Designing a minibinder against a bacterial DUF302 domain-containing protein

Target: MPVASFHEYARNLSDHLHETLRSGQAKTLVLEVDQRSVTRGQISGLLTFEDQSELHFREFIDVSQPEPKLAFAYHYQGAERELIFRYDNAAHRPSLAIYPHKHIETAVVECPVPTLAGVIDEILKRREL

Starting binder, 63 residues: MKVRYRAEFIYEPSRVSLRIVDLNDGRSFFIDFPHESEEEGDRVFEEARDFMWDFFEERLRRQ

Structure prediction before any mutation:
């Protein structure tokens, strides 16, 4: 369902993050909200899991746009801060400037636009026995 | 209008803790929501979450 405001977007995203805490699969959530206008703002934060791994996330949003998520970064690291994976759409090099991409151990690959909920699901599946 | 805050939300076995920091002036508010059971914990968690959003909405409305 489309949303009319950045506040509504941020609230919806936060509700999903809180489900991860409620389920006991995550221990803490730090959430930073920087609303810049009715339609525009940044949401960032940190989700810490029971094994001390961390998901750092950031989204820059303009709900007035056809593709509201203007920029994003989702960085999952282990307890020793080692990178496990990262998704972002930052322009690191001219050849990748427009497309979302995923960083893995030895490669950067193009990918569909991820969602924070999908990234969390990937983390939880990864942490299964 | 610029509303900036950090909310630190911690779920523990016997309480839910919420710390809210207004990033414009650095003032912080810390609230503990104690509970005695998993069932009570779920309700307390929802209360803490709703308090956080009520806090944010109040600041937005005043700005």
């Amino acid at each position: 369902m489309p949303v009319a405001s950045f506040h509504e977007y941020a609230r919806n995203l936060s509700d999903h993050l809180h489900e991860t805490l409620r389920s006991g699969q995550a221990k803490t959530l730090v959430l930073e909200v920087d609303q810049r206008s009715v339609t525009r703002g940044q949401i960032s934060g940190l989700l810490t899991f029971e094994d001390q791994s961390e998901l750092h996330f950031r989204e820059f949003i303009d709900v007035s746009q056809p593709e509201p998520k203007l920029a994003f970064a989702y960085h999952y690291q282990g307890a020793e801060r080692e990178l496990i994976f990262r998704y972002d759409n930052a322009a690191h090099r001219p050849s990748l400037a427009i497309y979302p991409h995923k960083h893995i151990e030895t490669a950067v690959v193009e990918c569909p636009v991820p969602t924070l909920a999908g990234v969390i699901d990937e983390i939880l599946k990864r942490r299964e026995l | 209008m610029k509303v900036r805050y950090r909310a630190e939300f911690i779920y523990e076995p016997s309480r839910v803790s919420l710390r809210i920091v207004d990033l414009n002036d650095g003032r912080s508010f810390f609230i503990d929501f104690p509970h005695e059971s998993e069932e009570e914990g779920d309700r307390v968690f929802e209360e803490a979450r709703d308090f956080m959003w009520d806090f944010f909405e109040e600041r937005l409305r005043r700005q």

The site on the target has two parts: a helical face running from H7 to R22, and a strand from K27 to Q35 that continues into a loop at R36 and S37. The starting binder has no reliably predicted placement on the target. All structures and binding effects here come from computation, not measurement. Mutated positions are always the binder's, and the parent sequence is the best design so far.

Trial 1. The variant with V to I at position 3, E to Y at position 8 and L to Y at position 23 shows essentially unchanged predicted binding. The first two lie in the binder's first strand, the third in a loop. The binder still has no dependable placement, so there are no contacts to interpret.

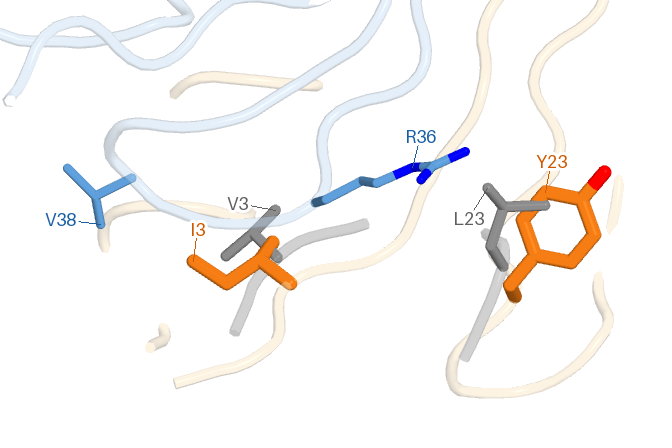
Positions 3 (V to I) and 23 (L to Y) near target R36 and V38, with the old binder overlaid on the new pose, old side chains gray, new ones orange and target residues blue. Throughout, dashed lines are the polar contacts of just the one model drawn; the discussion ignores those that don't recur across predictions.

Trial 2. With K to N at position 2, F to K at position 9 and L to Y at position 60, the predicted interaction is undermined. These span the N-terminal loop, first strand and helix. Neither design docks convincingly, leaving the cause open.

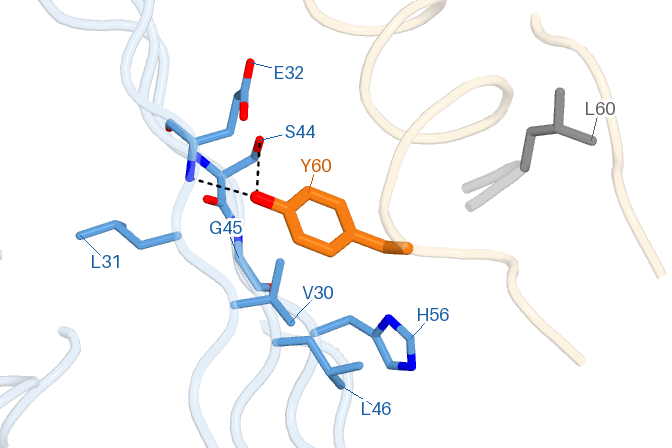
L to Y at position 60 near target V30, L31 and E32, with the old binder overlaid on the new pose.

Trial 3. E to P at position 8 is expected to leave the binder holding the target less tightly. Again there is no trustworthy placement, but proline lacks a backbone NH and may distort the first strand.

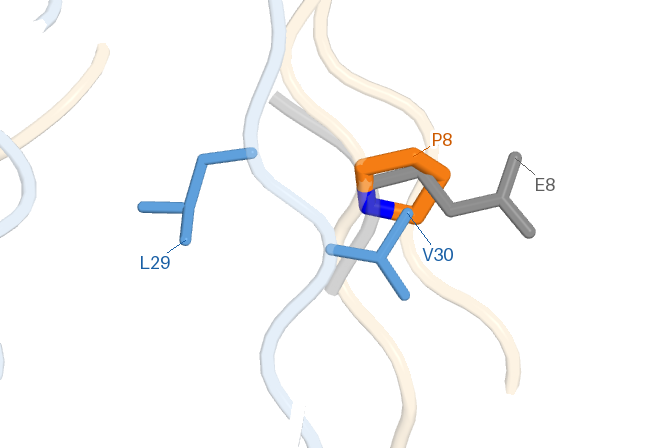
E to P at position 8, with target L29 and V30.

Trial 4. As for L to I at position 23, the variant is predicted to bind much like the parent sequence. A placement does emerge, with this loop residue against target E32, but it brings no clear gain, and the starting sequence stays.

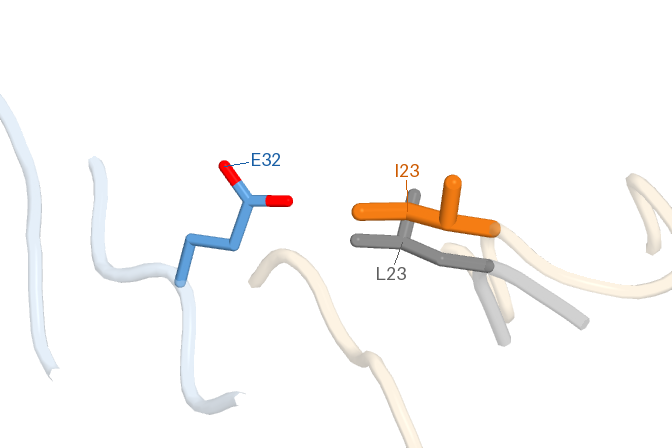
L to I at position 23, with target E32.

Trial 5. For predicted binding, Y to F at position 5 is highly beneficial. The previously unplaced binder now lays its first strand along the target's, with F5 packing against target V33 and hydrogen bonding to it backbone to backbone. Only a hydroxyl is removed, so I infer that this spot prefers a wholly nonpolar ring. This becomes the parent sequence.

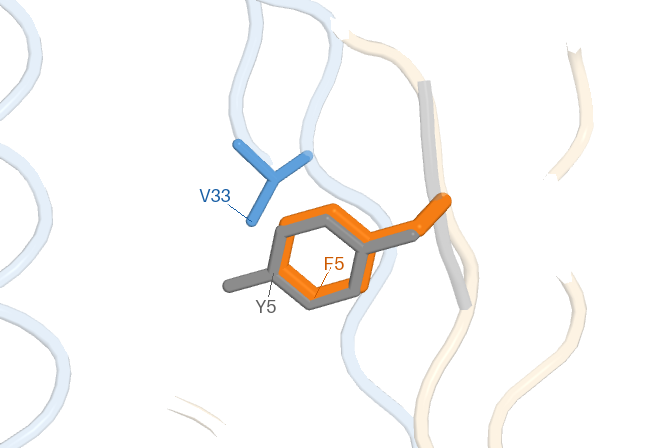
Y to F at position 5, with target V33.

Trial 6. The variant with V to I at position 3, R to K at position 4 and H to P at position 35 shows sharply reduced predicted binding. Position 3 keeps its backbone bond to target Q35, while position 4 stays against target D34 but loses its salt bridge to E32. Loop position 35 makes no lasting contact either way, though proline could strain the fold. The effects cannot be separated.

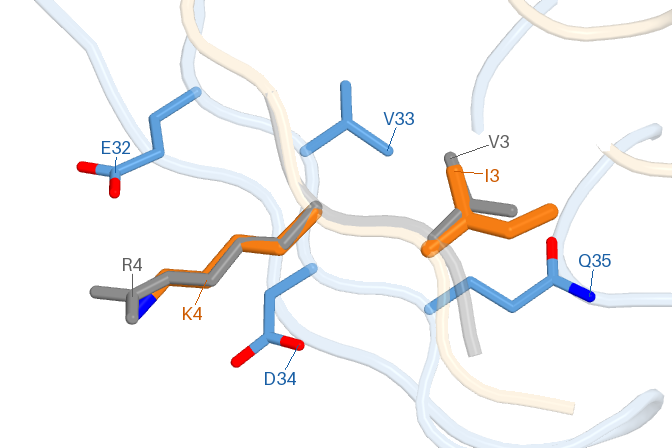
R to K at position 4 and V to I at position 3, with target E32 to Q35.

Trial 7. Due to A to H at position 7, the modelled interaction is severely undermined. Binder A7 makes a backbone hydrogen bond with target L31, whereas the histidine variant has no reliable placement. The ring is probably too large or too polar for this spot in the paired strands.

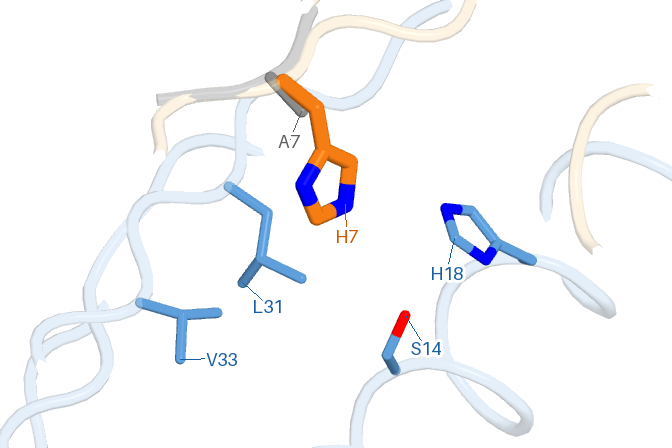
A to H at position 7, with target S14, H18, L31 and V33.

Trial 8. K to R at position 2 is expected to leave the binder holding about as tightly. The lysine rests against target R36. Arginine forms a salt bridge with target D34 but puts positive charge near R36, and binder R4 loses its bridge to E32. These plausibly cancel.

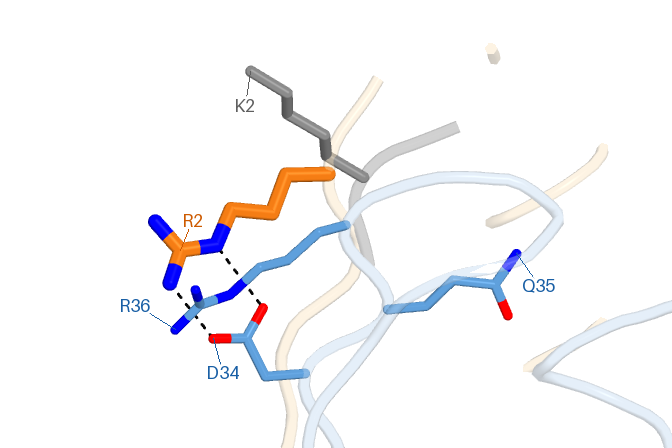
K to R at position 2, with target D34, Q35 and R36.

Trial 9. With M to R at position 1, F to N at position 5 and L to I at position 23, predicted binding is far looser. No dependable placement survives: M1 had only grazed the target, L23 had touched E32, and F5 had rested on V33. A polar residue at position 5 is my suspect, given trial 5, but it is not isolated.

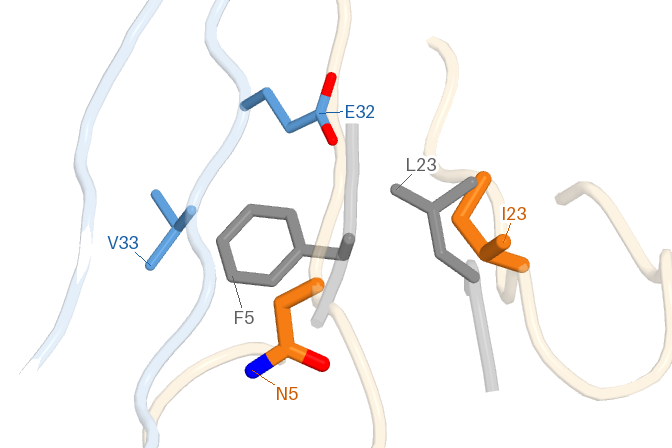
F to N at position 5 and L to I at position 23, with target E32 and V33, the variant overlaid on the earlier pose.

Trial 10. For predicted binding, combining F to S at position 9, Y to A at position 11 and F to R at position 56 is strongly detrimental. Both strand residues keep their backbone bonds, and A11 touches target L21, but S9 trades packing on target H18 and L29 for a hydrogen bond to H18. On the helix, R56 hydrogen bonds to target H7 and Q35 but no longer covers V33, and binder salt bridges from R4 and E57 disappear. The new polar contacts seem a poor exchange for aromatic packing.

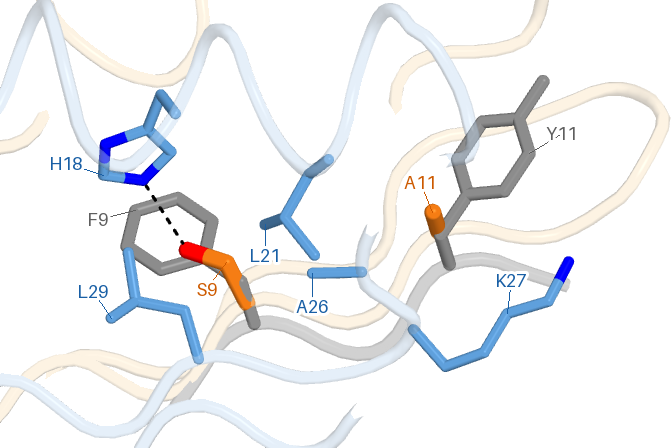
F to S at position 9 and Y to A at position 11, with target H18, L21, K27 and L29.

Trial 11. The variant with I to L at position 10 shows essentially unchanged predicted binding. Either isomer rests against target T28, suggesting that branching matters little here.

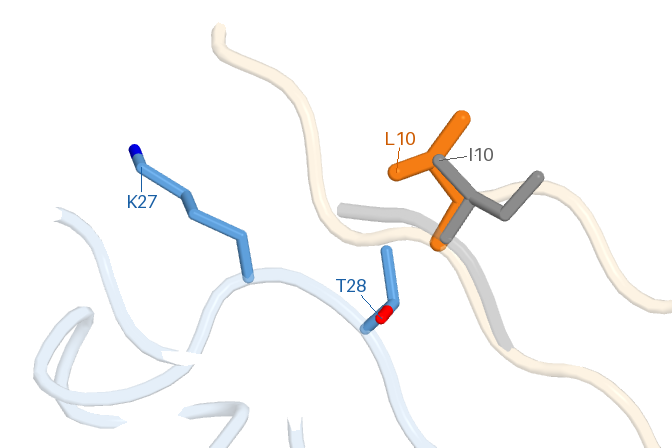
I to L at position 10, with target K27 and T28.

Trial 12. With K to H at position 2, R to K at position 4 and F to L at position 45, the predicted interaction is reinforced. H2 stays against target R36 and adds a hydrogen bond to D34, plausibly helped by being mostly uncharged. K4 keeps the bridge to target E32, and L45 on the helix packs against target H18, L21 and R22 as phenylalanine did. Binder R49 gains a salt bridge to target D15, while I10 leaves T28. No single mutation can take the credit, and all three enter the parent sequence.

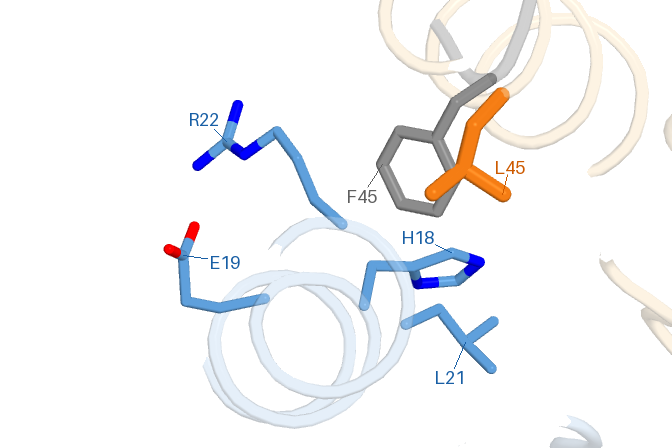
F to L at position 45, with target H18, L21 and R22.

Trial 13. F to M at position 9 is expected to leave the binder holding less tightly. Methionine keeps the backbone bond to target L29 and the contact with H18, but packs against L21 instead of L29. The K4 salt bridge and the contact of L45 with H18 also go. A flat ring probably fits between the target's helix and strand better than a flexible chain.

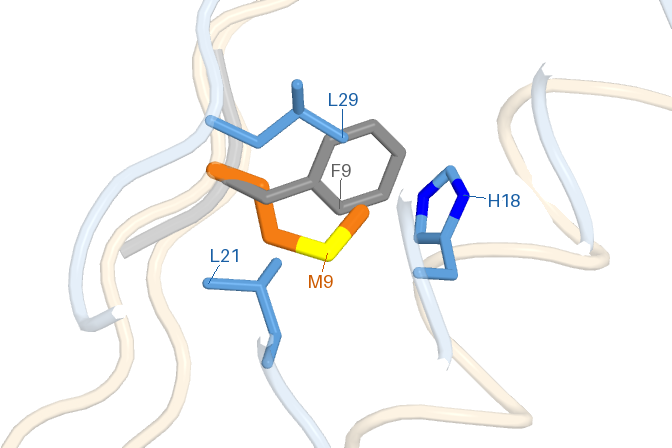
F to M at position 9, with target H18, L21 and L29.

Trial 14. As for M to L at position 1, R to M at position 49 and E to I at position 57, the variant is predicted to bind more loosely. Position 1 remains peripheral. The helix positions still touch target H18 and H7, respectively, but lose their salt bridges to D15 and R11, and K4 loses its own. Lost charge pairing is a reasonable explanation.

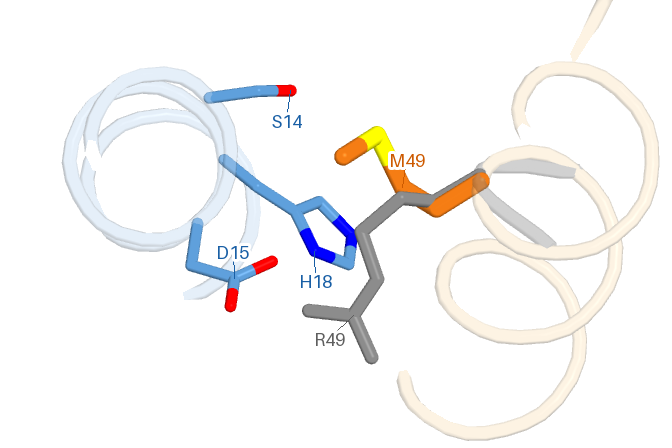
R to M at position 49, with target S14, D15 and H18.

Trial 15. For predicted binding, E to Q at position 8 with F to Y at position 9 and E to A at position 57 is detrimental. Q8 and Y9 preserve their predecessors' contacts, but A57 reaches neither target H7 nor R11. Binder M52 also leaves target L31, and the K4 bridge opens. The truncated glutamate or the added hydroxyl could be responsible.

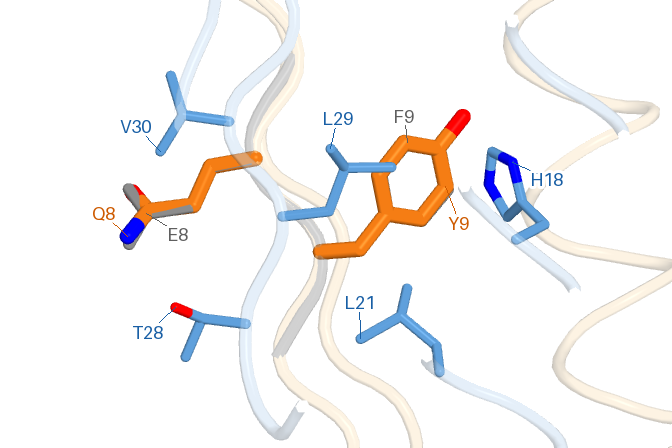
F to Y at position 9 and E to Q at position 8, with target H18, L29 and V30.

Trial 16. The variant with W to E at position 53 shows about the same predicted binding. Tryptophan covers target H7, A10, R11 and S14; glutamate touches only H7 and R11 but hydrogen bonds to H7. This patch apparently accepts polar contact in place of bulk. The K4 bridge is lost here too, so it seems dispensable.

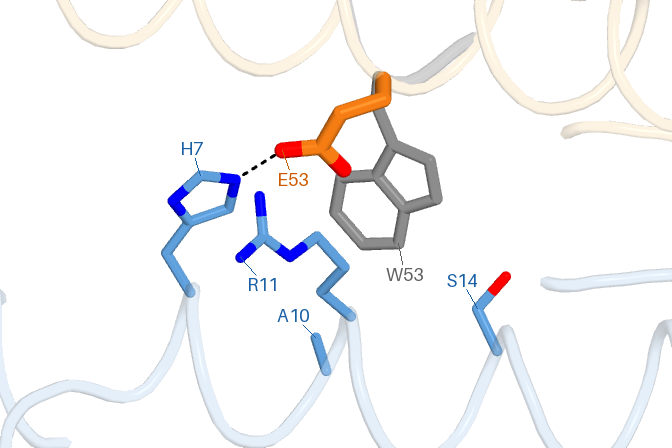
W to E at position 53, with target H7, A10, R11 and S14.

Trial 17. With D to Q at position 50, the modelled interaction is largely undisturbed. Aspartate only brushes target R11, whereas the longer glutamine hydrogen bonds to it. That may be offset by binder R49 approaching the like-charged R11 and L45 leaving target H18.

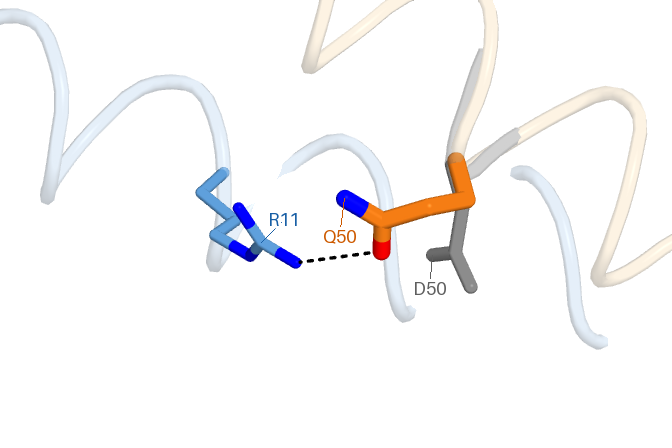
D to Q at position 50, with target R11.

Trial 18. A to V at position 7, D to E at position 42 and L to Y at position 45 are expected to leave the binder holding far less tightly. V7 keeps the backbone bond to target L31 and E42 gains a salt bridge to R22, but Y45 loses contact with L21 and the K4 bridge opens. Crowding at position 7 would fit trial 7, though the tyrosine hydroxyl may also be unwelcome.

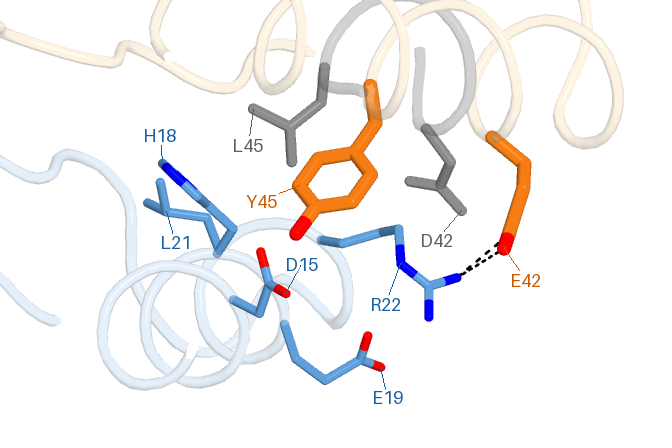
L to Y at position 45 and D to E at position 42, with target H18, L21 and R22.

The best design comes from trial 12 and carries H2, K4, F5 and L45. It has a confidently modelled interface and far better predicted binding than the start.

Final binder: MHVKFRAEFIYEPSRVSLRIVDLNDGRSFFIDFPHESEEEGDRVLEEARDFMWDFFEERLRRQ

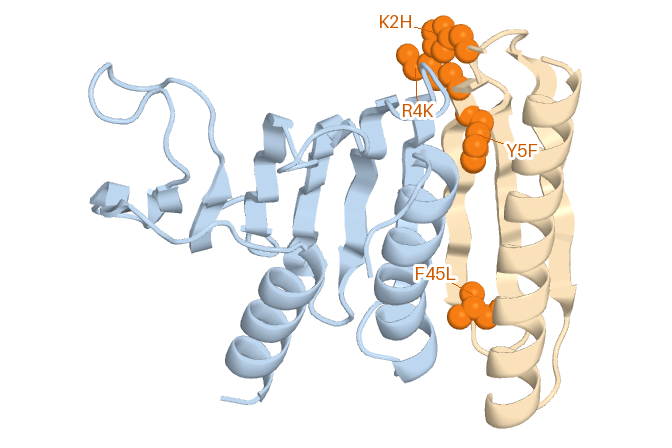
The final complex, with the target pale blue, the binder pale orange and side chains that differ from the start as orange spheres.

The predictions favor a binder that extends the target's sheet, with backbone bonds from positions 3, 5, 7, 9 and 11 to target Q35, V33, L31, L29 and K27. The best-supported side chains are phenylalanine at 5, alanine at 7 and phenylalanine at 9. Beside them, binder H2 meets target D34, and K4 and R6 pair with E32.

On the binder's helix, the predictions favor nonpolar residues at 45, against target H18, L21 and R22, and at 56, against H7, V33 and Q35. They also favor a positive charge at 49 for target D15 and a negative one at 57 for R11, although these preferences all rest on combined mutations. Positions 10, 50 and 53 tolerate the changes tried. They disfavor proline in the strand, bulk at 7 and polar groups at 5 or 9, and an extra hydrogen bond or salt bridge is no guarantee of tighter predicted binding.